# Side-chain swaps in a nanobody against ribosomal protein uL11

The target was large ribosomal subunit protein uL11 from Coprothermobacter proteolyticus.

Target sequence: MAKKIAAQFRLLLPAGKATPAPPVGPALGQRGVNIMEFIKRFNAATASMGDVLVPVDVTVFADKSFTFEVRTPPASFLLKKAAKVEKGSGEPNKVTVGKVTRAQVEEIAKQKMKDLNTEDLEAAVRIIEGTARSMGIQVVD

Starting nanobody, numbered sequentially along the chain: QLQLVESGGGLVQAGGSMRLSCAASRNIGIYFFGWHRQAPGKQRELVAKIMFGITDYADSVKGRFTISRDNTKNTVYLQMNSLKVEDTAVYYCAALSFSTGPTYWGQGTQVTVSS

A model of the two together, with the target as the first chain:
Amino acid sequence: MAKKIAAQFRLLLPAGKATPAPPVGPALGQRGVNIMEFIKRFNAATASMGDVLVPVDVTVFADKSFTFEVRTPPASFLLKKAAKVEKGSGEPNKVTVGKVTRAQVEEIAKQKMKDLNTEDLEAAVRIIEGTARSMGIQVVD
Amino acid sequence: QLQLVESGGGLVQAGGSMRLSCAASRNIGIYFFGWHRQAPGKQRELVAKIMFGITDYADSVKGRFTISRDNTKNTVYLQMNSLKVEDTAVYYCAALSFSTGPTYWGQGTQVTVSS
């Protein structure tokens, strides 16, 4: 018998280091979900990932049980880490705030492909390049 | 399912260098890798990782250790330079992907640094 879905939402959490502080506690608490159970399961599932922010898709069922799925980090986060910058440009077409190599873009694209709606590496690379351009990060050879 | 075999450990004098290898049983393109170590009486700690082509290191090894991967050889490496006695530990290779549940671990390789 399929459980009835009561809510679906996405959180962005530090791997292995989720706490009951916002946004976790309020998001789960208002839906009657066992917050500490979520934290234990999430931190266990992501313990070996190190210092990375990951999107988590949470499904809450009518009986207050839940599932979650950990997604690959956002392209903007990965590009900032690869370029070693803390924030993107407010004027990306005038100001370059950092650089990444084509090889770095290809690796990001390859390892994010499960979360992109394409099996074409070149299309995935173009998506990552577009994100870099929008944040003022230059792609170099 | 994924099997990892570490090699390259052994005895080395302080100040020396050593390269560990982690051979994988299948294509590693979808996997992210880390090297962990466990000294006697200590908890296992992450010392290096490579995810999305981005490397990160524990403060205790920054500048001395370098993680790399060779997808054509299905192998991940840890180059360890300027070794110290406190680097003595069993070193483990670990692999994961966002689409699998468990982290895969190798059996470990002993690194002993003598003064």
């Amino acid at each position: 018998m399929a459980k009835k879905i009561a809510a679906q939402f996405r959180l962005l959490l530090p791997a292995g280091k989720a706490t009951p502080a916002p946004p976790v506690g309020p998001a789960l608490g208002q839906r009657g979900v066992n917050i500490m159970e979520f934290i234990k399961r999430f931190n266990a599932a992501t313990a070996s990932m190190g210092d990375v922010l990951v999107p988590v898709d949470v499904t809450v069922f009518a009986d207050k049980s839940f599932t979650f799925e950990v997604r690959t980090p956002p392209a903007s986060f990965l590009l900032k880490k690869a370029a070693k910058v803390e924030k993107g440009s407010g004027e990306p077409n005038k100001v370059t705030v950092g650089k990444v190599t084509r090889a770095q873009v290809e690796e990001i694209a390859k390892q994010k492909m499960k979360d992109l709606n394409t099996e074409d590496l070149e299309a995935a690379v173009r998506i990552i390049e577009g994100t870099a351009r929008s944040m003022g990060i230059q792609v170099v050879d | 399912q994924l099997q990892l075999v570490e090699s390259g450990g052994g005895l080395v004098q302080a100040g020396g260098s050593m390269r560990l290898s982690c051979a994988a049983s299948r294509n590693i393109g979808i996997y992210f890798f880390g090297w962990h170590r466990q000294a006697p009486g200590k908890q296992r700690e992450l010392v290096a990782k490579i995810m999305f082509g981005i490397t990160d290191y524990a403060d205790s090894v920054k500048g001395r250790f370098t993680i790399s991967r060779d997808n054509t050889k299905n192998t991940v490496y840890l180059q360890m330079n300027s070794l110290k006695v406190e680097d003595t530990a069993v070193y483990y290779c670990a692999a994961l992907s966002f689409s699998t549940g468990p982290t895969y671990w190798g059996q470990g390789t002993q690194v002993t640094v003598s003064s």

All structures and effects on binding were computed, not measured.

## L96F and P102R

Together, the CDR3 swaps L96F and P102R were predicted to boost binding, and this variant became the current lead. L96 had rested against target S48 and M49, whereas F96 reached target A45, T46, M49 and V70. R102 only grazed target A45, and binder T103 gained a backbone hydrogen bond to that residue. The larger ring probably filled the site better, although neither swap was tested alone.

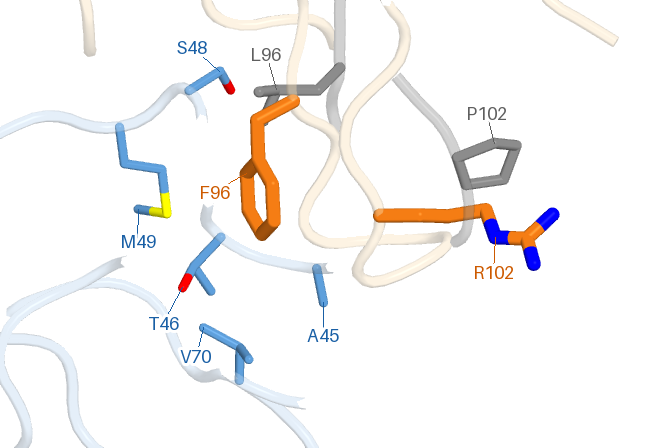
L96F and P102R near target A45, S48, M49 and V70, with old side chains in gray, new ones in orange and target residues in blue. In every panel, a dashed line is a polar contact in that particular model; the discussion ignores those that don't recur across predictions.

## F98Y

F98Y, in CDR3, was predicted to be harmless but no improvement, so F98 stayed. Tyrosine kept the contacts with target M49, V70, R71 and T72 and a backbone hydrogen bond to target K114, while losing target P73. Its hydroxyl found no evident partner.

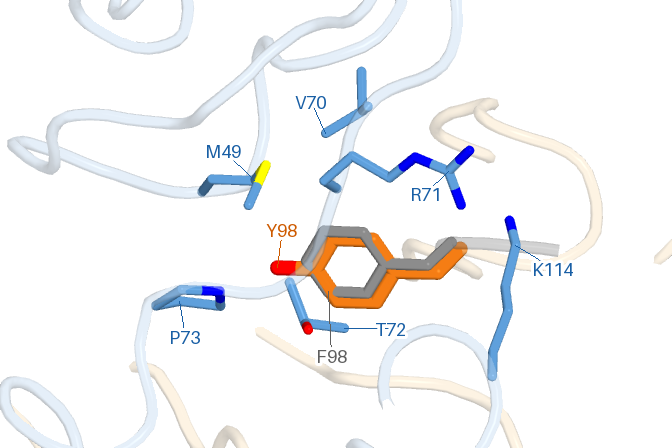
F98Y beside target M49, V70, R71, T72, P73 and K114.

## G53S

The CDR2 swap G53S came out behind in the prediction and was dropped. Glycine had only skimmed target E107 and Q111. Serine pressed against E107, while neighbouring binder F52 lost target K112, suggesting that even a small side chain here unsettled the loop.

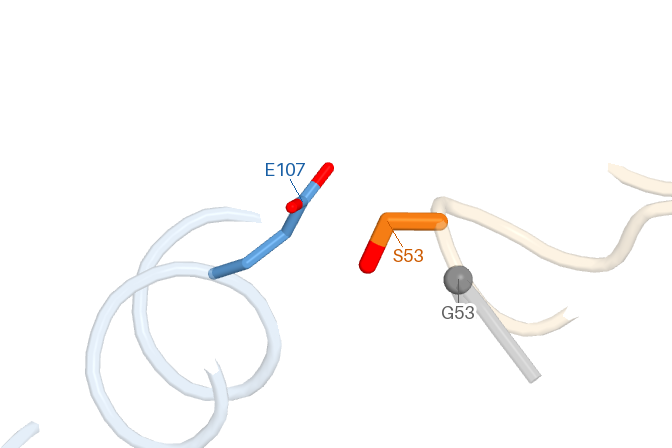
G53S next to target E107.

## F52I and F98Y

Combining F52I with F98Y was expected to reduce affinity, and the lead stood. In CDR2, F52 had spanned target T72, P73, L78, I108, Q111 and K112; the variant could not be placed reliably. Since F98Y alone had been neutral, replacing the flat ring at 52 with a branched side chain was the likelier cause.

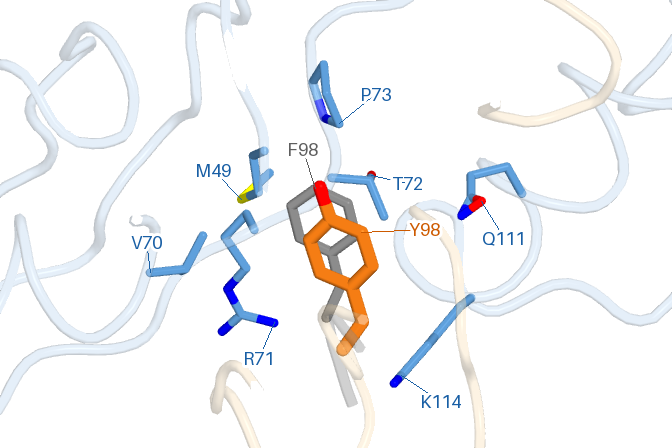
The F98Y swap of this pair, with target M49, V70, R71, T72 and P73.

## F52L

On its own, F52L was predicted to diminish binding sharply and was rejected. No dependable binding mode emerged. Leucine is also hydrophobic, so the site around target P73, L78 and Q111 appeared to need the size or flat face of phenylalanine.

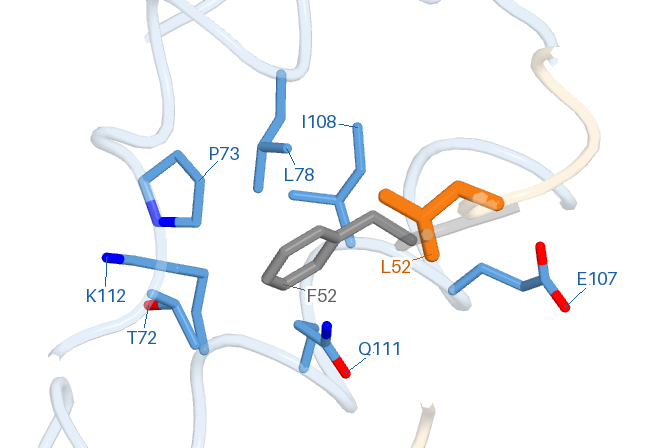
F52L among target T72, P73, L78, I108, Q111 and K112.

## F98M

F98M came out far behind the current lead in the prediction. F98 had lain across target M49 and the stretch from V70 to P73, but the new contacts were too uncertain to describe. A flexible methionine may have supported this surface less well than a rigid ring.

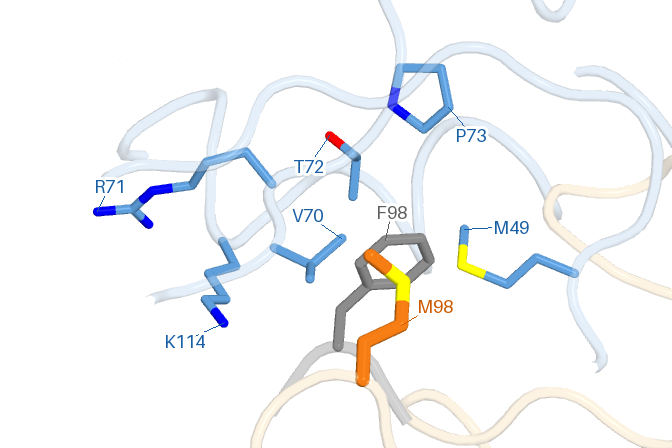
F98M with target M49, V70, R71, T72, P73 and K114.

## I30N and I54L

I30N with I54L left predicted binding about the same, and neither was kept. Position 30, in CDR1, made no lasting target contact with either side chain. In CDR2, L54 retained target K81 and A82 but lost L78, a contact that seemed dispensable here.

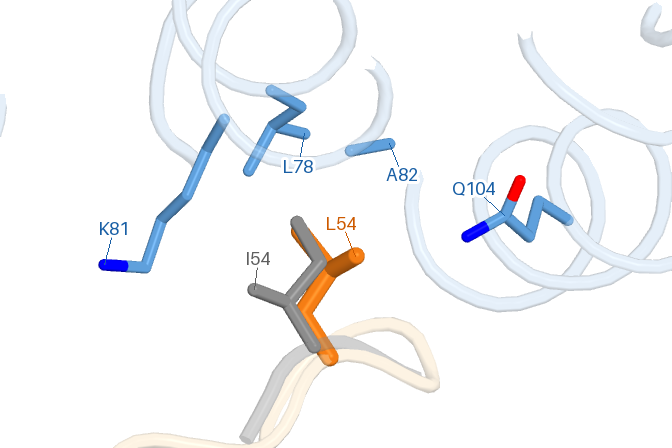
I54L near target L78, K81, A82 and Q104.

## F98W and T103N

The CDR3 pair F98W and T103N was expected to enhance affinity greatly, and both entered the current lead. Tryptophan kept target M49, R71, T72 and P73, gave up V70 and K114, and formed a hydrogen bond to the target R71 backbone. Its ring NH offers a donor that phenylalanine lacks.

T103 had hydrogen-bonded to target A45 and S48. The longer amide side chain of N103 bonded to S48 and to the backbone of target A44 and S48, while the main-chain link to A45 persisted. Either swap, or both, could have supplied the gain.

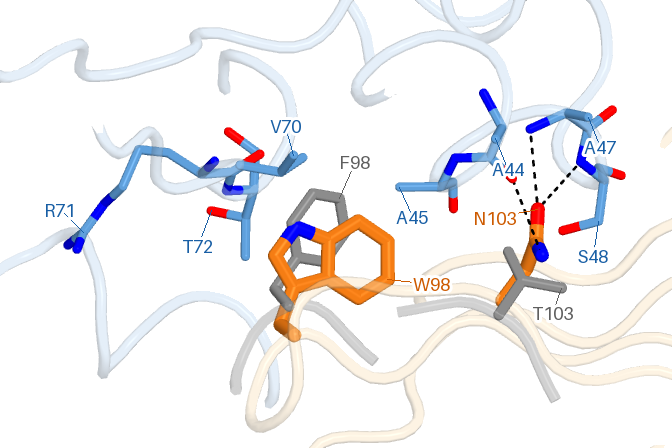
F98W and T103N with target A44, A45, S48, V70, R71 and T72.

## M51Q and G53L

M51Q with G53L was predicted to be very harmful and was discarded. Binder M51 had touched target V52, and G53 had lain near target E107 and Q111, but the variant found no convincing placement. Crowding by leucine would fit the G53S result, though a polar glutamine beside valine may also have contributed.

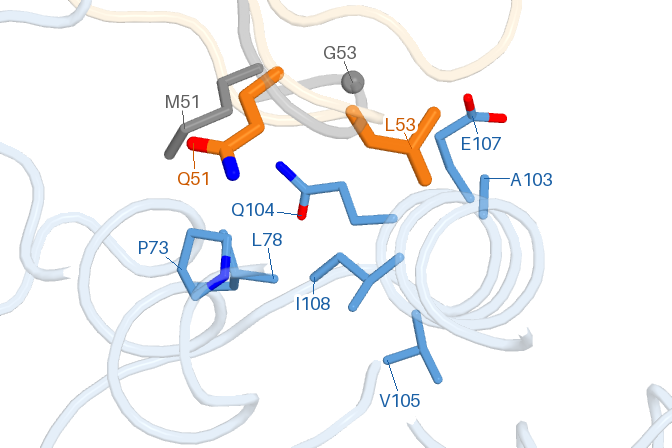
M51Q and G53L laid onto the earlier lead's pose, near target P73, L78, Q104, E107 and I108.

## F52L and I54S

The variant carrying F52L and I54S fell far behind in the prediction, and its position on the target was unresolved. Both original residues had leaned on target L78, with I54 also reaching target K81, A82 and I108. F52L had already been very costly alone, so the effect of the small, polar serine could not be separated.

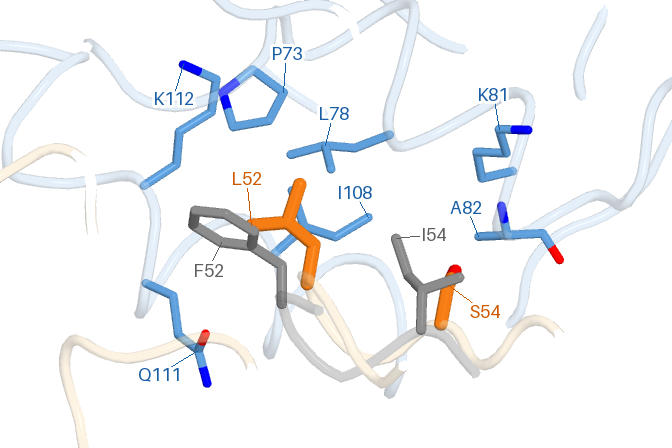
F52L and I54S superimposed on the earlier lead's pose, with target P73, L78, K81, A82 and Q111.

## F52I and N103S

Pairing F52I with N103S was predicted to diminish binding, so both were left out. I52 kept target L78 but traded T72, P73 and Q111 for E107 and I108, and binder I54 lost target L78 and I108. S103 still hydrogen-bonded to target A45 and S48, adding A47 in place of A44. The disrupted CDR2 packing seemed the likelier cost.

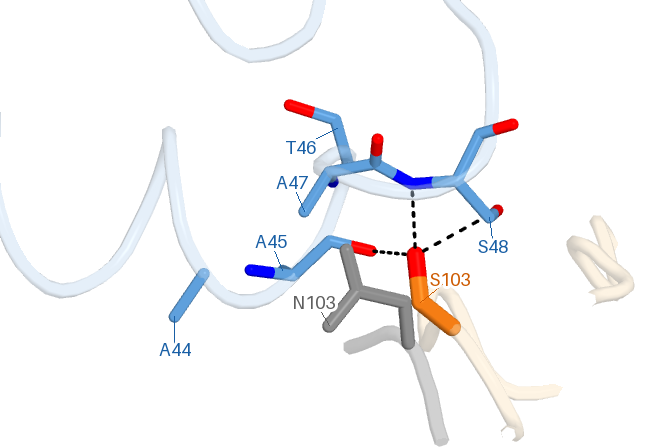
N103S along target A44, A45, T46, A47 and S48.

## F52Y and G53D

F52Y plus G53D was expected to reduce affinity severely and was not retained. No trustworthy complex was obtained, leaving the cause open. Aspartate may have been repelled by target E107, which G53 had bordered, or the tyrosine hydroxyl may have fitted poorly near target P73 and L78.

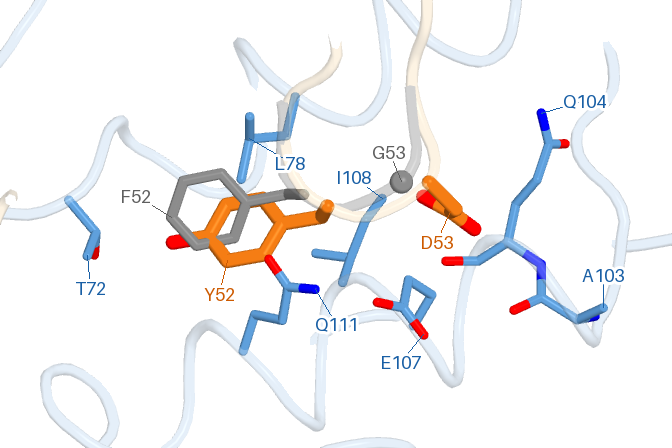
F52Y and G53D overlaid on the earlier lead's pose, with target T72, L78, E107, I108 and Q111.

## Y31N and W98M

Y31N with W98M came out behind the current lead in the prediction. In CDR1, N31 only brushed target Q111, where tyrosine had rested. M98 picked up target V70 but lost M49, P73 and the hydrogen bond to the R71 backbone. This again suggested a preference for a ring at 98, although the setback was smaller than with F98M.

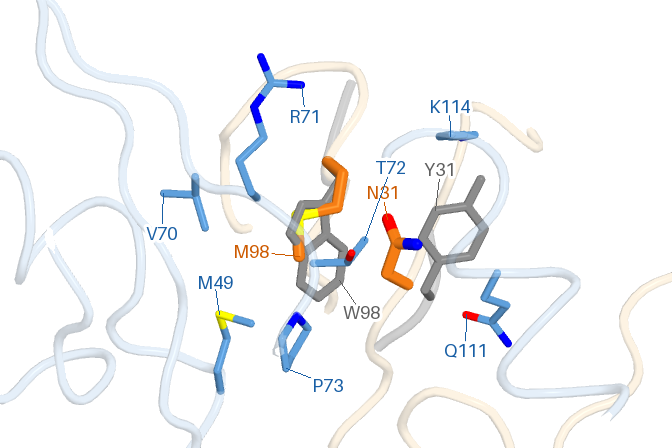
W98M and Y31N with target M49, V70, R71, T72, P73 and Q111.

## Y31S and R102I

Y31S and R102I were together predicted to be harmless, and the lead was unchanged. Serine stayed against target Q111 and added a hydrogen bond to it. I102 lost arginine's faint contact with target A45, and binder N103 lost hydrogen bonds to target A44 and A45. These changes were either minor or offset one another.

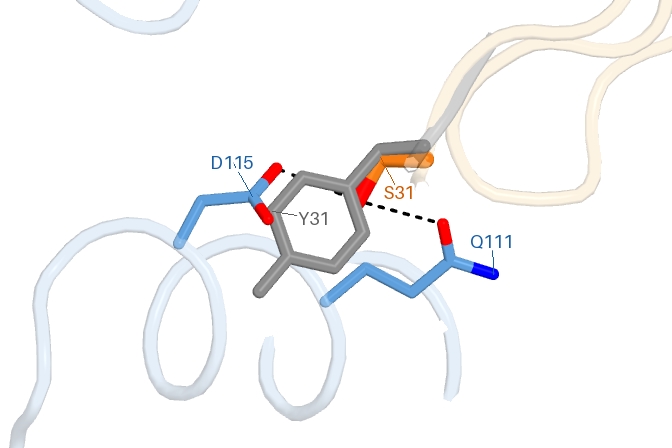
Y31S beside target Q111 and D115.

## M51W and R102K

The combination of M51W and R102K was predicted to be harmful and was set aside. W51 extended beyond target V52 to P73, F77 and L78, while K102, like arginine, hardly met target A45. However, binder K49 and N103 lost hydrogen bonds to the backbone of target D51 and A45, respectively, and binder I54 lost target I108. The bulky indole may have gained its contacts at the expense of fit elsewhere, though it was not tested alone.

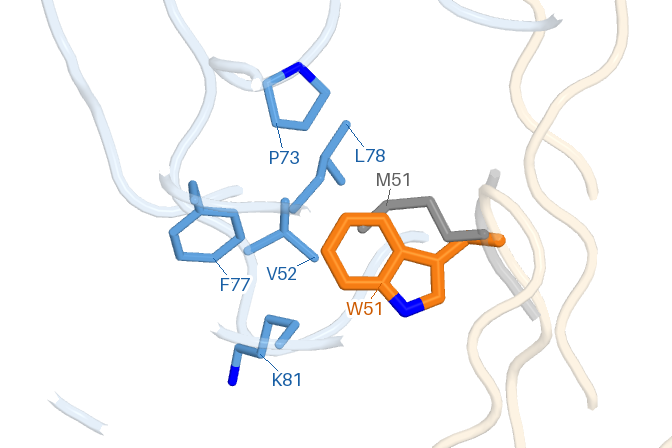
M51W against target V52, P73, F77, L78 and K81.

## W98Y

A large drop in affinity was expected from W98Y, so tryptophan stayed. Tyrosine regained target V70 and K114 but lost P73 and the hydrogen bond to the R71 backbone. Binder F32 also left target S48 and M49 for Q111. Because tyrosine had earlier matched phenylalanine, this single swap suggested that W98 accounted for much of the gain from F98W and T103N.

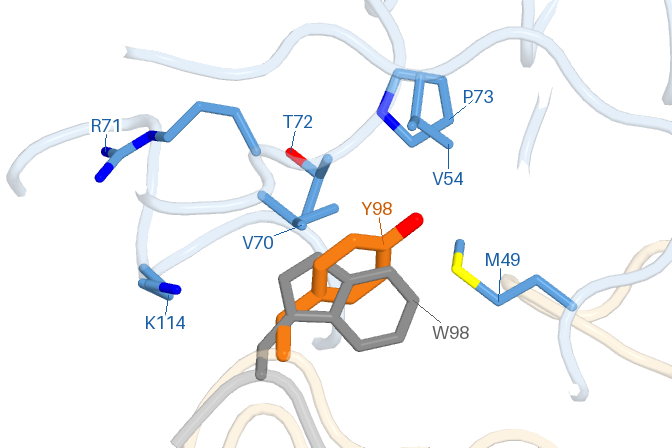
W98Y among target M49, V70, R71, T72, P73 and K114.

## T55S and R102L

T55S with R102L came out far behind in the prediction and was dropped. The swaps removed only glancing contacts, with target K84 and A45 respectively, yet the nanobody shifted and its F32 left target S48 and M49. The local contacts did not explain so large an effect, especially as R102I had been tolerated alongside Y31S.

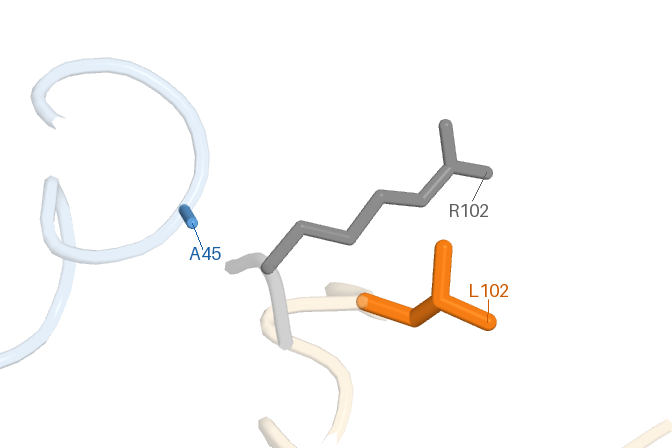
R102L near target A45.

## M51F

M51F was predicted to be helpful and joined the current lead. Where methionine had met only target V52, phenylalanine also reached target F77, L78 and K81. As in the M51W variant, binder F52 gained a backbone hydrogen bond to target Q111, and the links to target D51 and I108 were lost. Here, however, binder N103 kept its main-chain bond to target A45. The smaller ring plausibly covered this hydrophobic patch with less disturbance.

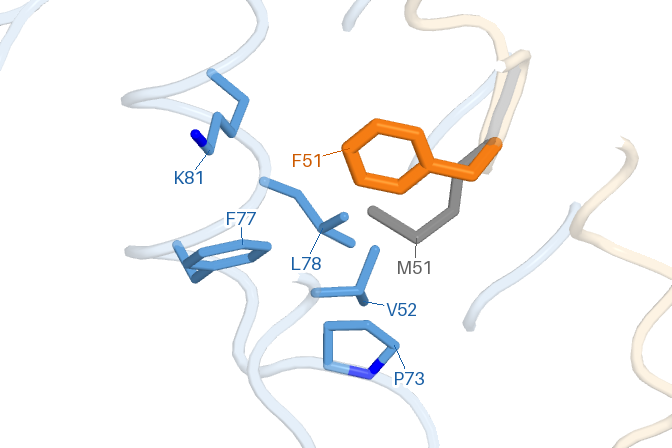
M51F against target V52, P73, F77, L78 and K81.

## The design with M51F, L96F, F98W, P102R and T103N

The best design overall carried these five swaps and came out far ahead of the starting nanobody in the prediction, with a confidently modelled interface.

Final sequence: QLQLVESGGGLVQAGGSMRLSCAASRNIGIYFFGWHRQAPGKQRELVAKIFFGITDYADSVKGRFTISRDNTKNTVYLQMNSLKVEDTAVYYCAAFSWSTGRNYWGQGTQVTVSS

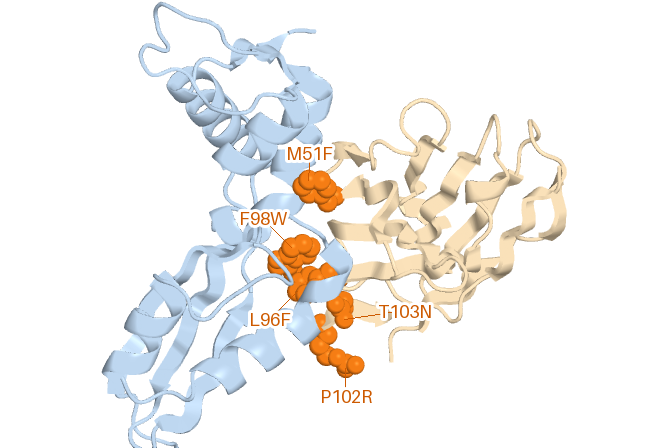
The whole final complex, with the target in pale blue, the binder in pale orange and side chains that differ from the start as orange spheres.

## What uL11 wanted from a binder

The predictions favored aromatic side chains of particular sizes. In CDR2, these were phenylalanine at 51, against target V52, F77 and L78, and at 52, between target P73, L78 and Q111. Isoleucine or leucine at 54 added contact with target K81 and A82. In CDR3, they favored tryptophan at 98, covering target M49 and P73 while bonding to the R71 backbone. Phenylalanine at 96 and a hydrogen-bonding residue such as asparagine at 103, facing the target helix from A44 to S48, were also favored, though only within paired swaps.

The predictions argued against aliphatic replacements at binder 52, methionine or tyrosine in place of W98, and adding a side chain at G53. Less certainly, they disfavored glutamine or tryptophan at 51. Binder positions 30, 31 and 102 tolerated some changes, but light contact with the target did not guarantee that a swap would be harmless.